# Mutating a nanobody against a YdeI/OmpD-associated protein

The surface at issue on this target, a YdeI/OmpD-associated family protein from Macrococcus bohemicus, consists of a helical stretch and neighbouring loops, including one at the end of the chain. The binder was a nanobody of 115 residues.

Target sequence: MKIHFYIKEAIRIEKSGVKSPKKEHGPLEIPLELEEAFKENERLREAFYKLTPGRQRAYAIEISKAKRSETKRNRIEKYTEKIYQGKGLLER

Starting nanobody: QVQLQESGGGLVQAGGSLRLSCAVSGITIIYFNMYWYRQAPGKQRELVAIIYENGDTDYADSAKGRFTISRDNTKNTVYLQMDNLKPEDTAVYYCNAVHGNINYWGQGTQVTVSS

Predicted complex (target, then binder):
């Protein structure tokens, strides 16, 4: 019973995205829609890369969670003013 | 093998408090952004709080002033102190660890707030 529970929990953790650590090969991966926004808005690009690495990562992940490109672009638009101000994803 | 194990959930009366823990093994959290998410039945999962690798924090509007995220790198553990709980805080709470393309999730712990 406890053993079966641990086995099921381990399998669930594995399936929920547990991964072997990978070597970082460079900067944070930027979703395509954010790269496109940077091409159209240099101020946004400059402000984004002035953020700490953790804040950059938080924005990129939140944008990438959307399935549709239109939703990703809407999130980029939503976050643009915060990024200009140097703020983190959830900061007011 | 990397594991994120949430604990500390349960049933609590409105106005009460709970402290969630996320104990991490297999990696050190020192370089990770650590997140708490929650998902209520029939709703989309939502981000509640972030603690960045440098110790800075962010909170969703629904959590500000009531929830406190913290990390203890020596215990390799992240916490969510939840005060003044409301029925709308009822959800499964998930811990998430992110560094670059590395992304780990816990299994979740149920929080139920009764009126």
């Amino acid at each position: 019973m406890k053993i079966h529970f641990y086995i099921k929990e381990a399998i669930r953790i594995e399936k929920s995205g547990v991964k072997s650590p990978k070597k970082e090969h460079g900067p944070l991966e930027i979703p395509l829609e954010l790269e496109e926004a940077f091409k159209e808005n240099e101020r946004l690009r400059e402000a984004f890369y002035k953020l700490t690495p953790g804040r950059q990562r938080a924005y990129a992940i939140e944008i990438s969670k959307a399935k549709r490109s239109e939703t990703k672009r809407n999130r980029i638009e939503k976050y643009t003013e915060k990024i200009y101000q140097g703020k983190g994803l959830l900061e007011r | 093998q990397v594991q994120l194990q949430e604990s500390g959930g349960g049933l609590v009366q409105a106005g009460g408090s709970l402290r969630l823990s996320c104990a991490v093994s297999g990696i050190t959290i020192i370089y990770f952004n650590m997140y708490w998410y929650r998902q209520a039945p029939g709703k989309q999962r939502e981000l509640v709080a972030i603690i960045y690798e440098n110790g800075d924090t962010d909170y969703a509007d629904s959590a500000k002033g009531r929830f406190t995220i913290s990390r203890d790198n020596t215990k390799n553990t992240v916490y969510l102190q939840m005060d003044n709980l409301k029925p709308e805080d009822t959800a499964v709470y998930y811990c998430n660890a992110v560094h670059g393309n590395i992304n780990y999730w816990g299994q979740g712990t149920q929080v139920t707030v009764s009126s």

Every structure and outcome here was computed, so the effects on binding are plausible estimates rather than measurements. Each variant was made from, and compared with, the best design so far, called the template. Mutations always refer to the nanobody, which is numbered sequentially rather than by an antibody scheme.

## Y52F

Y52F removed the hydroxyl from Tyr52 in CDR2. The starting design could not be placed reliably on the target, so its residues had no known partners. As a variant of that template, Y52F was predicted to be a weaker binder. Its placement was also uncertain, leaving no contacts to explain the result.

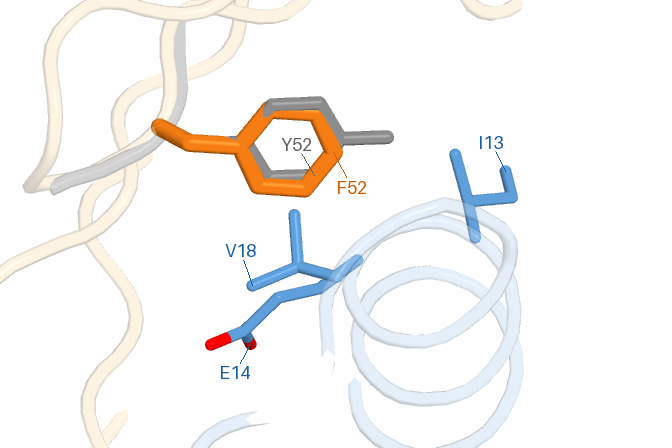
Y52F near target Ile13, Glu14 and Val18, with the old side chain gray, the new one orange and target residues blue. Throughout, dashed lines are the polar contacts of just the one model drawn; the text goes by what most predictions agree on, which may be fewer bonds.

## H99W

H99W put a larger ring in place of CDR3's His99. It rendered the binder less potent in the prediction. No dependable binding mode emerged, and the cause remained unclear.

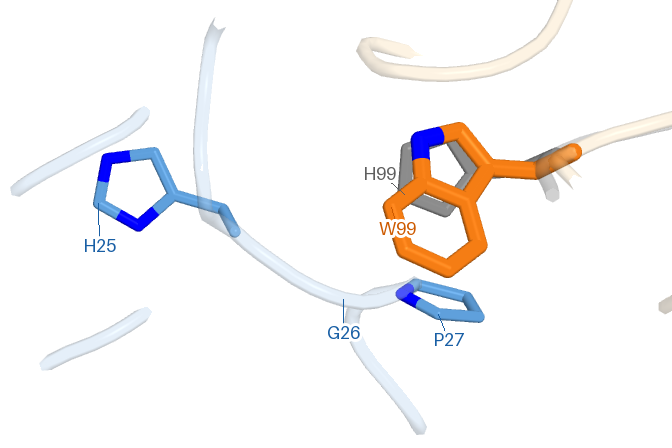
H99W with target His25, Gly26 and Pro27.

## I50V, H99K, G100Q and Y104L

This variant shortened Ile50 in CDR2 and replaced His99, Gly100 and Tyr104 in CDR3. Given these mutations, the binder was expected to bind worse. It still lacked a credible position on the target, and no single mutation could be blamed.

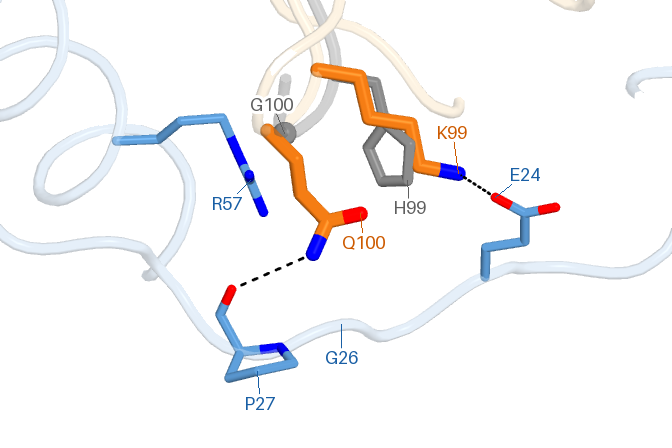
H99K and G100Q with target Glu24, Gly26, Pro27 and Arg57.

## Y52F and V98I

Here Y52F was paired with a slight enlargement of Val98 in CDR3. The binder underperformed the template in the calculation. As with Y52F alone, the complex was too uncertain to interpret.

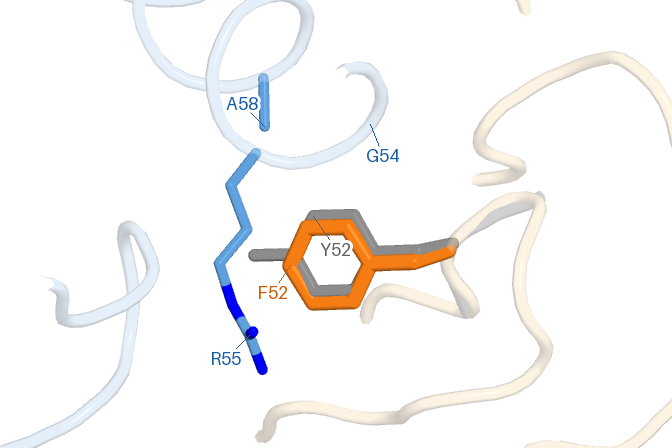
Y52F with target Gly54, Arg55 and Ala58.

## Y35S, Y52K, D58V and Y104F

These mutations altered a tyrosine in each CDR and removed the charge of Asp58 in CDR2. The variant was modelled as a weaker binder, again without a trustworthy interface. The starting design remained the template.

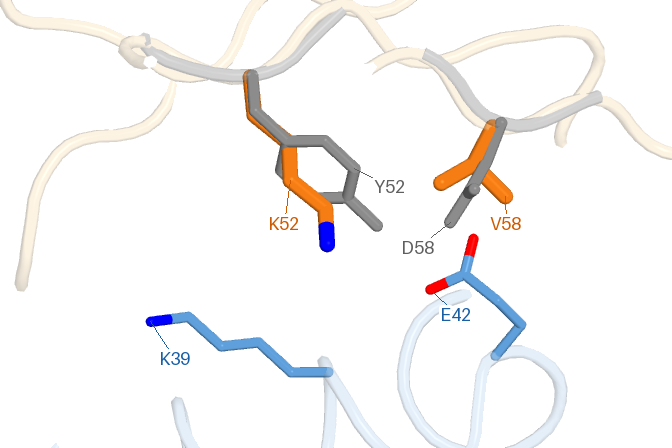
D58V and Y52K with target Lys39 and Glu42.

## G100N

G100N gave an amide side chain to Gly100, a flexible CDR3 position with no established partner. It rendered the binder far more potent in the prediction and was carried forward.

The nanobody now had a defined position, with CDR1 by the target's Glu24, His25 and Gly54 and CDR2 by its Arg55 and terminal loop. Asn100 itself only grazed target His25, too little to explain the gain. Replacing glycine may have restricted CDR3 to a suitable shape.

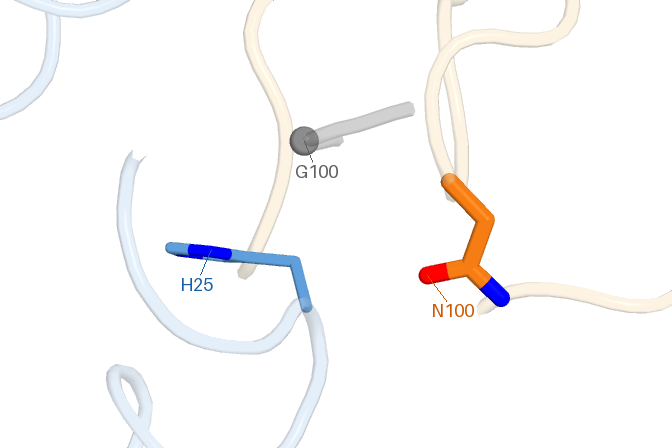
G100N with target His25.

## Y31T, F32K, N33Y and N100F

In CDR1, Tyr31 lay against target Glu24 and made a backbone hydrogen bond to His25. Phe32 rested on target His25, and Asn33 bonded to the backbone of target Gly54. Asn100 brushed target His25.

With all four replaced, the binder was expected to bind far worse. It lost its defined position, perhaps because so many neighbouring contacts were disturbed at once.

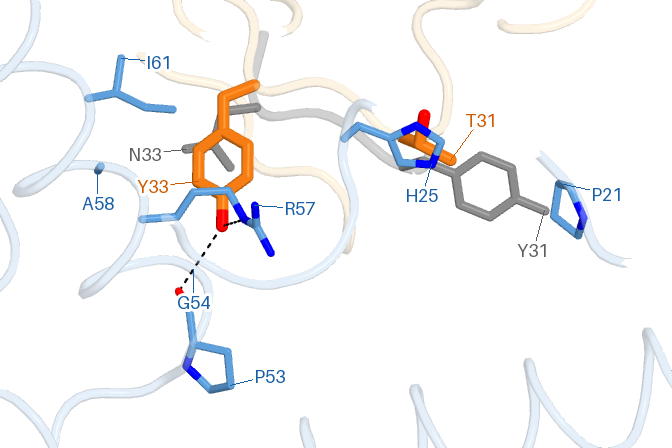
N33Y and Y31T with target residues including His25, Gly54 and Arg57.

## Y31R, D56L, D58F and V98A

Besides Tyr31, this variant changed Asp56, which formed a salt bridge with target Arg55, and Asp58, which lay against target Leu90 and the like-charged Glu91. It also shortened Val98, which contacted target Ile61.

The binder fell far short of the template in the calculation and could no longer be placed reliably. Leucine cannot form a salt bridge, a plausible cost, though the other mutations may have contributed.

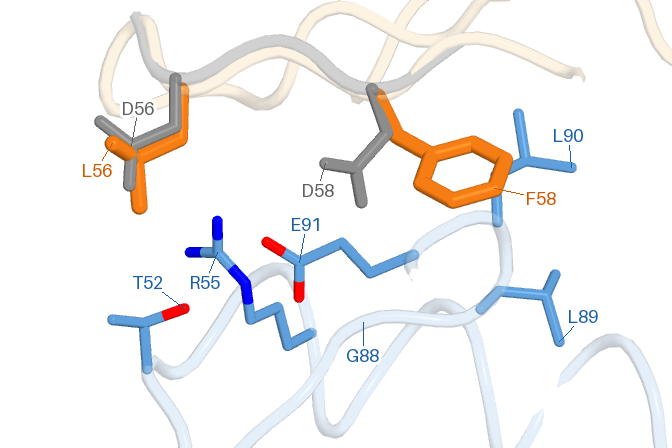
D58F and D56L with target Arg55, Leu89, Leu90 and Glu91.

## Y52F with Asn100 present

In this template, Tyr52 lay across target Gly54 and Arg55. The Y52F variant was predicted to be a far weaker binder, with no settled binding mode. Since phenylalanine keeps the ring, the hydroxyl seemed to matter, although the template's contacts did not show why.

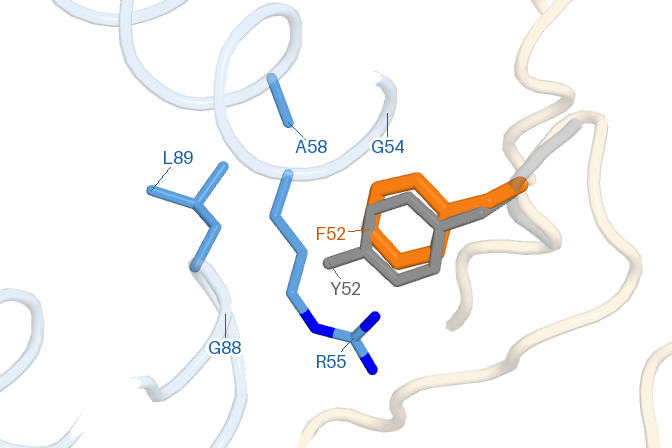
Y52F with target Gly54, Arg55 and Leu89.

## Y31V

Y31V changed only the CDR1 tyrosine that contacted target Glu24 and His25. It rendered the binder far less potent in the model.

Val31 merely skimmed target Glu24 and Arg57, and the nanobody shifted. Asn100 gained a hydrogen bond to the backbone of target Gly26, but framework Asp61 left target Arg92. A β-branched side chain may have disfavoured the loop shape needed for the backbone bond to His25, which was lost.

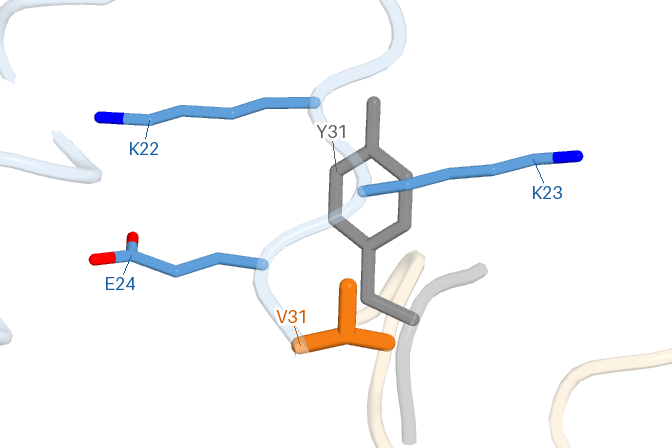
Y31V with target Lys22, Lys23 and Glu24.

## Y31D, E53D, D58E and H99W

Tyr31 was changed again, along with Glu53 in CDR2, which bonded to the backbone of target Gly54. Also replaced were Asp58, beside target Leu90 and Glu91, and His99, which grazed target Glu24. Given these mutations, the binder was expected to bind better, and it became the template.

Glu58, one methylene longer than aspartate, formed a salt bridge with target Arg55 and hydrogen bonds to the backbone of Gly88, Leu89 and Leu90. Tyr52 also bonded to the backbone of target Leu89. Trp99 lay against target His25 and bonded to the Glu24 backbone. Asp31 kept the backbone bond to target His25, while Asp53 only brushed Gly54.

The reach of Glu58 offers an attractive explanation, but no variant isolated it. The gain came despite like charges, with Asp31 near target Glu24 and Glu58 near target Glu91.

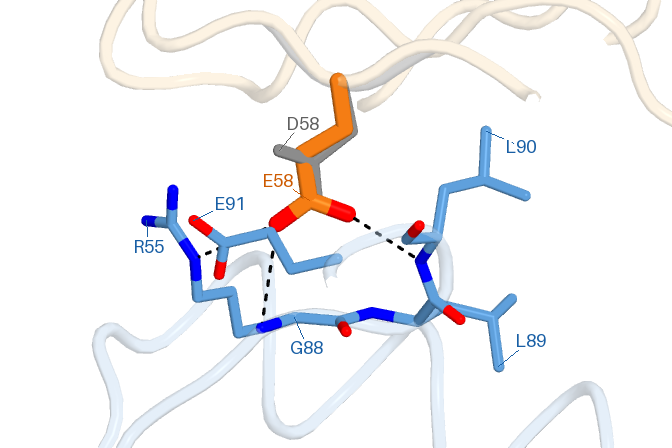
D58E with target Arg55, Gly88, Leu89, Leu90 and Glu91.

## Y35V and D56N

Tyr35 in CDR1 made only glancing contact with target Ala58, whereas Asp56 paired with target Arg55. With both replaced, the binder greatly underperformed the template in the prediction and lost its defined placement. Asparagine keeps aspartate's size but not its charge, which pointed to the salt bridge, although Y35V could have shared the blame.

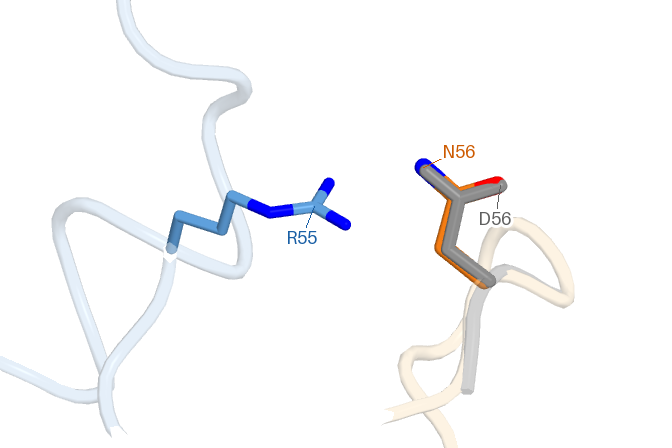
D56N with target Arg55.

## Y35F and D56G

At the same positions, this variant removed the Tyr35 hydroxyl and the whole Asp56 side chain. It was modelled as a far weaker binder.

Phe35 settled against target Ile61, and the binder's Tyr37 and Asn96 gained hydrogen bonds to target Glu62 and Lys65, respectively. However, Gly56 made no lasting contact, and Tyr52 lost its bond to target Leu89. The new contacts apparently could not make up for a loosened CDR2.

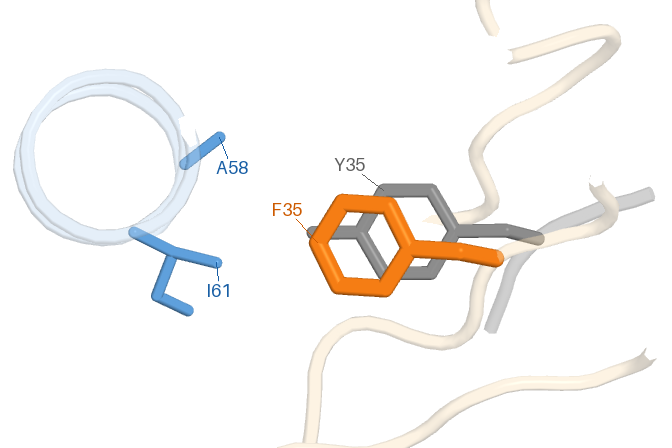
Y35F with target Ala58 and Ile61.

## F32I and N103S

Phe32 rested on target Glu24 and His25, and Asn103 in CDR3 lightly touched target Lys65. The two mutations rendered the binder more potent in the calculation, and both were kept.

Ile32 retained the contact with target His25, Ser103 had no consistent partner, and Asn100 gained a hydrogen bond to the backbone of target Gly26. Smaller side chains may have let CDR3 settle closer, though neither mutation was tested alone.

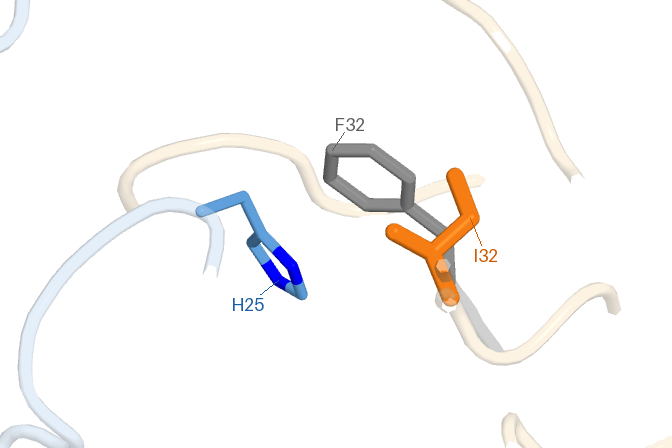
F32I with target His25.

## E58Q and W99R

Glu58 linked the target's Arg55 to its terminal loop, and Trp99 lay against target His25. Given E58Q and W99R, the binder was expected to bind far worse, and its placement became unreliable. Glutamine has the reach of glutamate but cannot form the salt bridge. That loss, the new positive charge at position 99, or both could have been responsible.

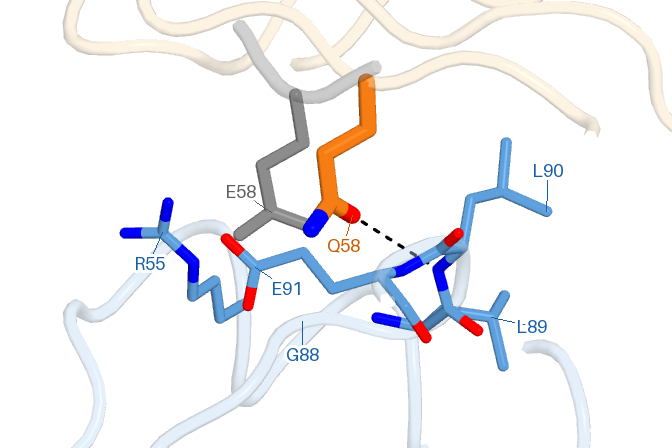
E58Q with target Arg55, Gly88, Leu89, Leu90 and Glu91.

## I30E and N101G

Ile30 in CDR1 had no regular partner, while Asn101 in CDR3 contacted target Glu29. The mutated binder performed about like the template in the prediction and was not adopted. Neither new residue engaged the target steadily, suggesting that the Glu29 contact contributed little.

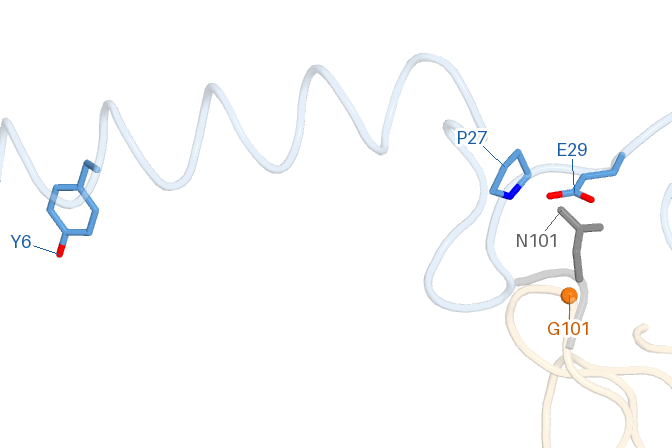
N101G with target Tyr6, Pro27 and Glu29.

## I27L, Y35L, I50L and W99L

Leucine replaced four residues. Ile27 in CDR1 had no stable contact, Tyr35 skimmed target Ala58 and Ile61, Ile50 sat against target Leu89 and Leu90, and Trp99 covered target His25. The variant was predicted to be about as effective a binder, so the template stayed.

Leu27 grazed target Glu24, Leu35 had no steady partner, and Leu50 touched target Ala58, Leu89 and Leu90 only lightly. Leu99 lay against target Glu24 and His25. Aromatic rings thus seemed dispensable at positions 35 and 99, unless gains and losses cancelled.

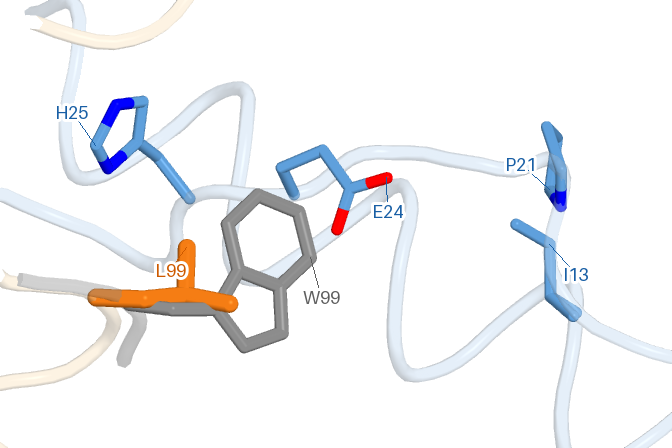
W99L with target Ile13, Pro21, Glu24 and His25.

## N54D

Asn54 in CDR2 sat at the fringe of target Thr52 and Arg55. N54D left the computed potency about unchanged and was not kept. Asp54 made the same light contacts without forming a salt bridge, and Asp56 lost some close contact with target Arg55. Merely adding negative charge near that arginine appeared to offer little.

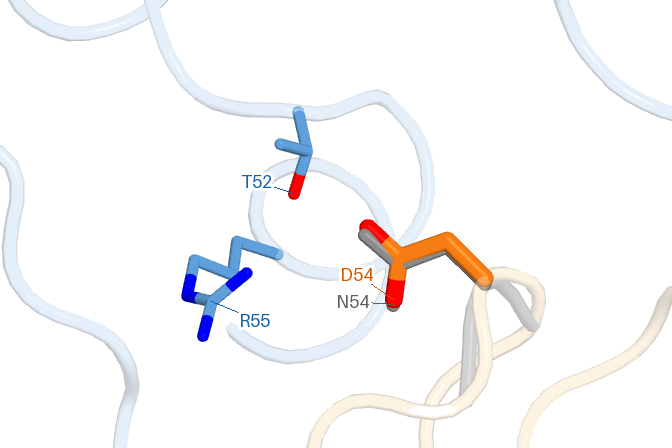
N54D with target Thr52 and Arg55.

## D53N

In this template, Asp53 hydrogen-bonded to the backbone of target Gly54. Given D53N, the binder was expected to bind worse, and the template was retained. Asn53 only brushed that glycine. A carboxylate, which both glutamate and aspartate supplied here, probably accepted a backbone hydrogen bond better than a neutral amide.

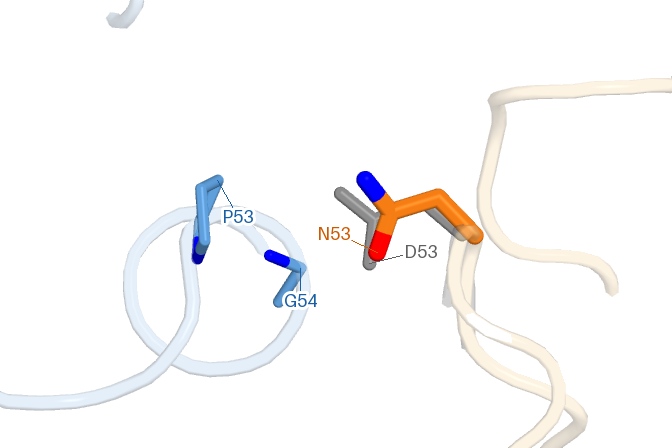
D53N with target Pro53 and Gly54.

## The resulting nanobody

The best design carried Y31D, F32I, E53D, D58E, H99W, G100N and N103S. It was predicted to bind far better than the starting nanobody, with moderate confidence in its interface.

Final sequence: QVQLQESGGGLVQAGGSLRLSCAVSGITIIDINMYWYRQAPGKQRELVAIIYDNGDTEYADSAKGRFTISRDNTKNTVYLQMDNLKPEDTAVYYCNAVWNNISYWGQGTQVTVSS

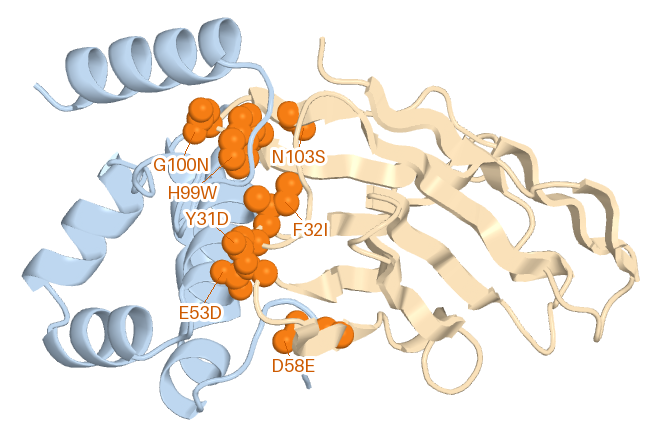
The whole final complex, with the target pale blue, the binder pale orange and side chains that differ from the start as orange spheres.

## What this target wants from a binder

The predictions favored a CDR2 built around target Arg55, with the binder's Asp56 and Glu58 forming salt bridges and Glu58 also reaching the backbone of target Gly88 to Leu90. They favored Tyr52 with its hydroxyl, and Asn33 and an acidic residue at position 53 to bond to target Gly54.

Nonpolar side chains met the target's hydrophobic spots: Leu47 and Ile50 at its terminal leucines, and Val98 at its Ile61. Target His25 accommodated Ile32 and either tryptophan or leucine at position 99. Asparagine was strongly favored over glycine at position 100, where it ultimately bonded to target Gly26. Positions 30, 54 and 101 looked more tolerant.

The predictions argued against phenylalanine at position 52, valine at 31 and asparagine at 53, each tested alone. They also disfavored removing the negative charge at 56 or 58, although that evidence came only from combined mutations.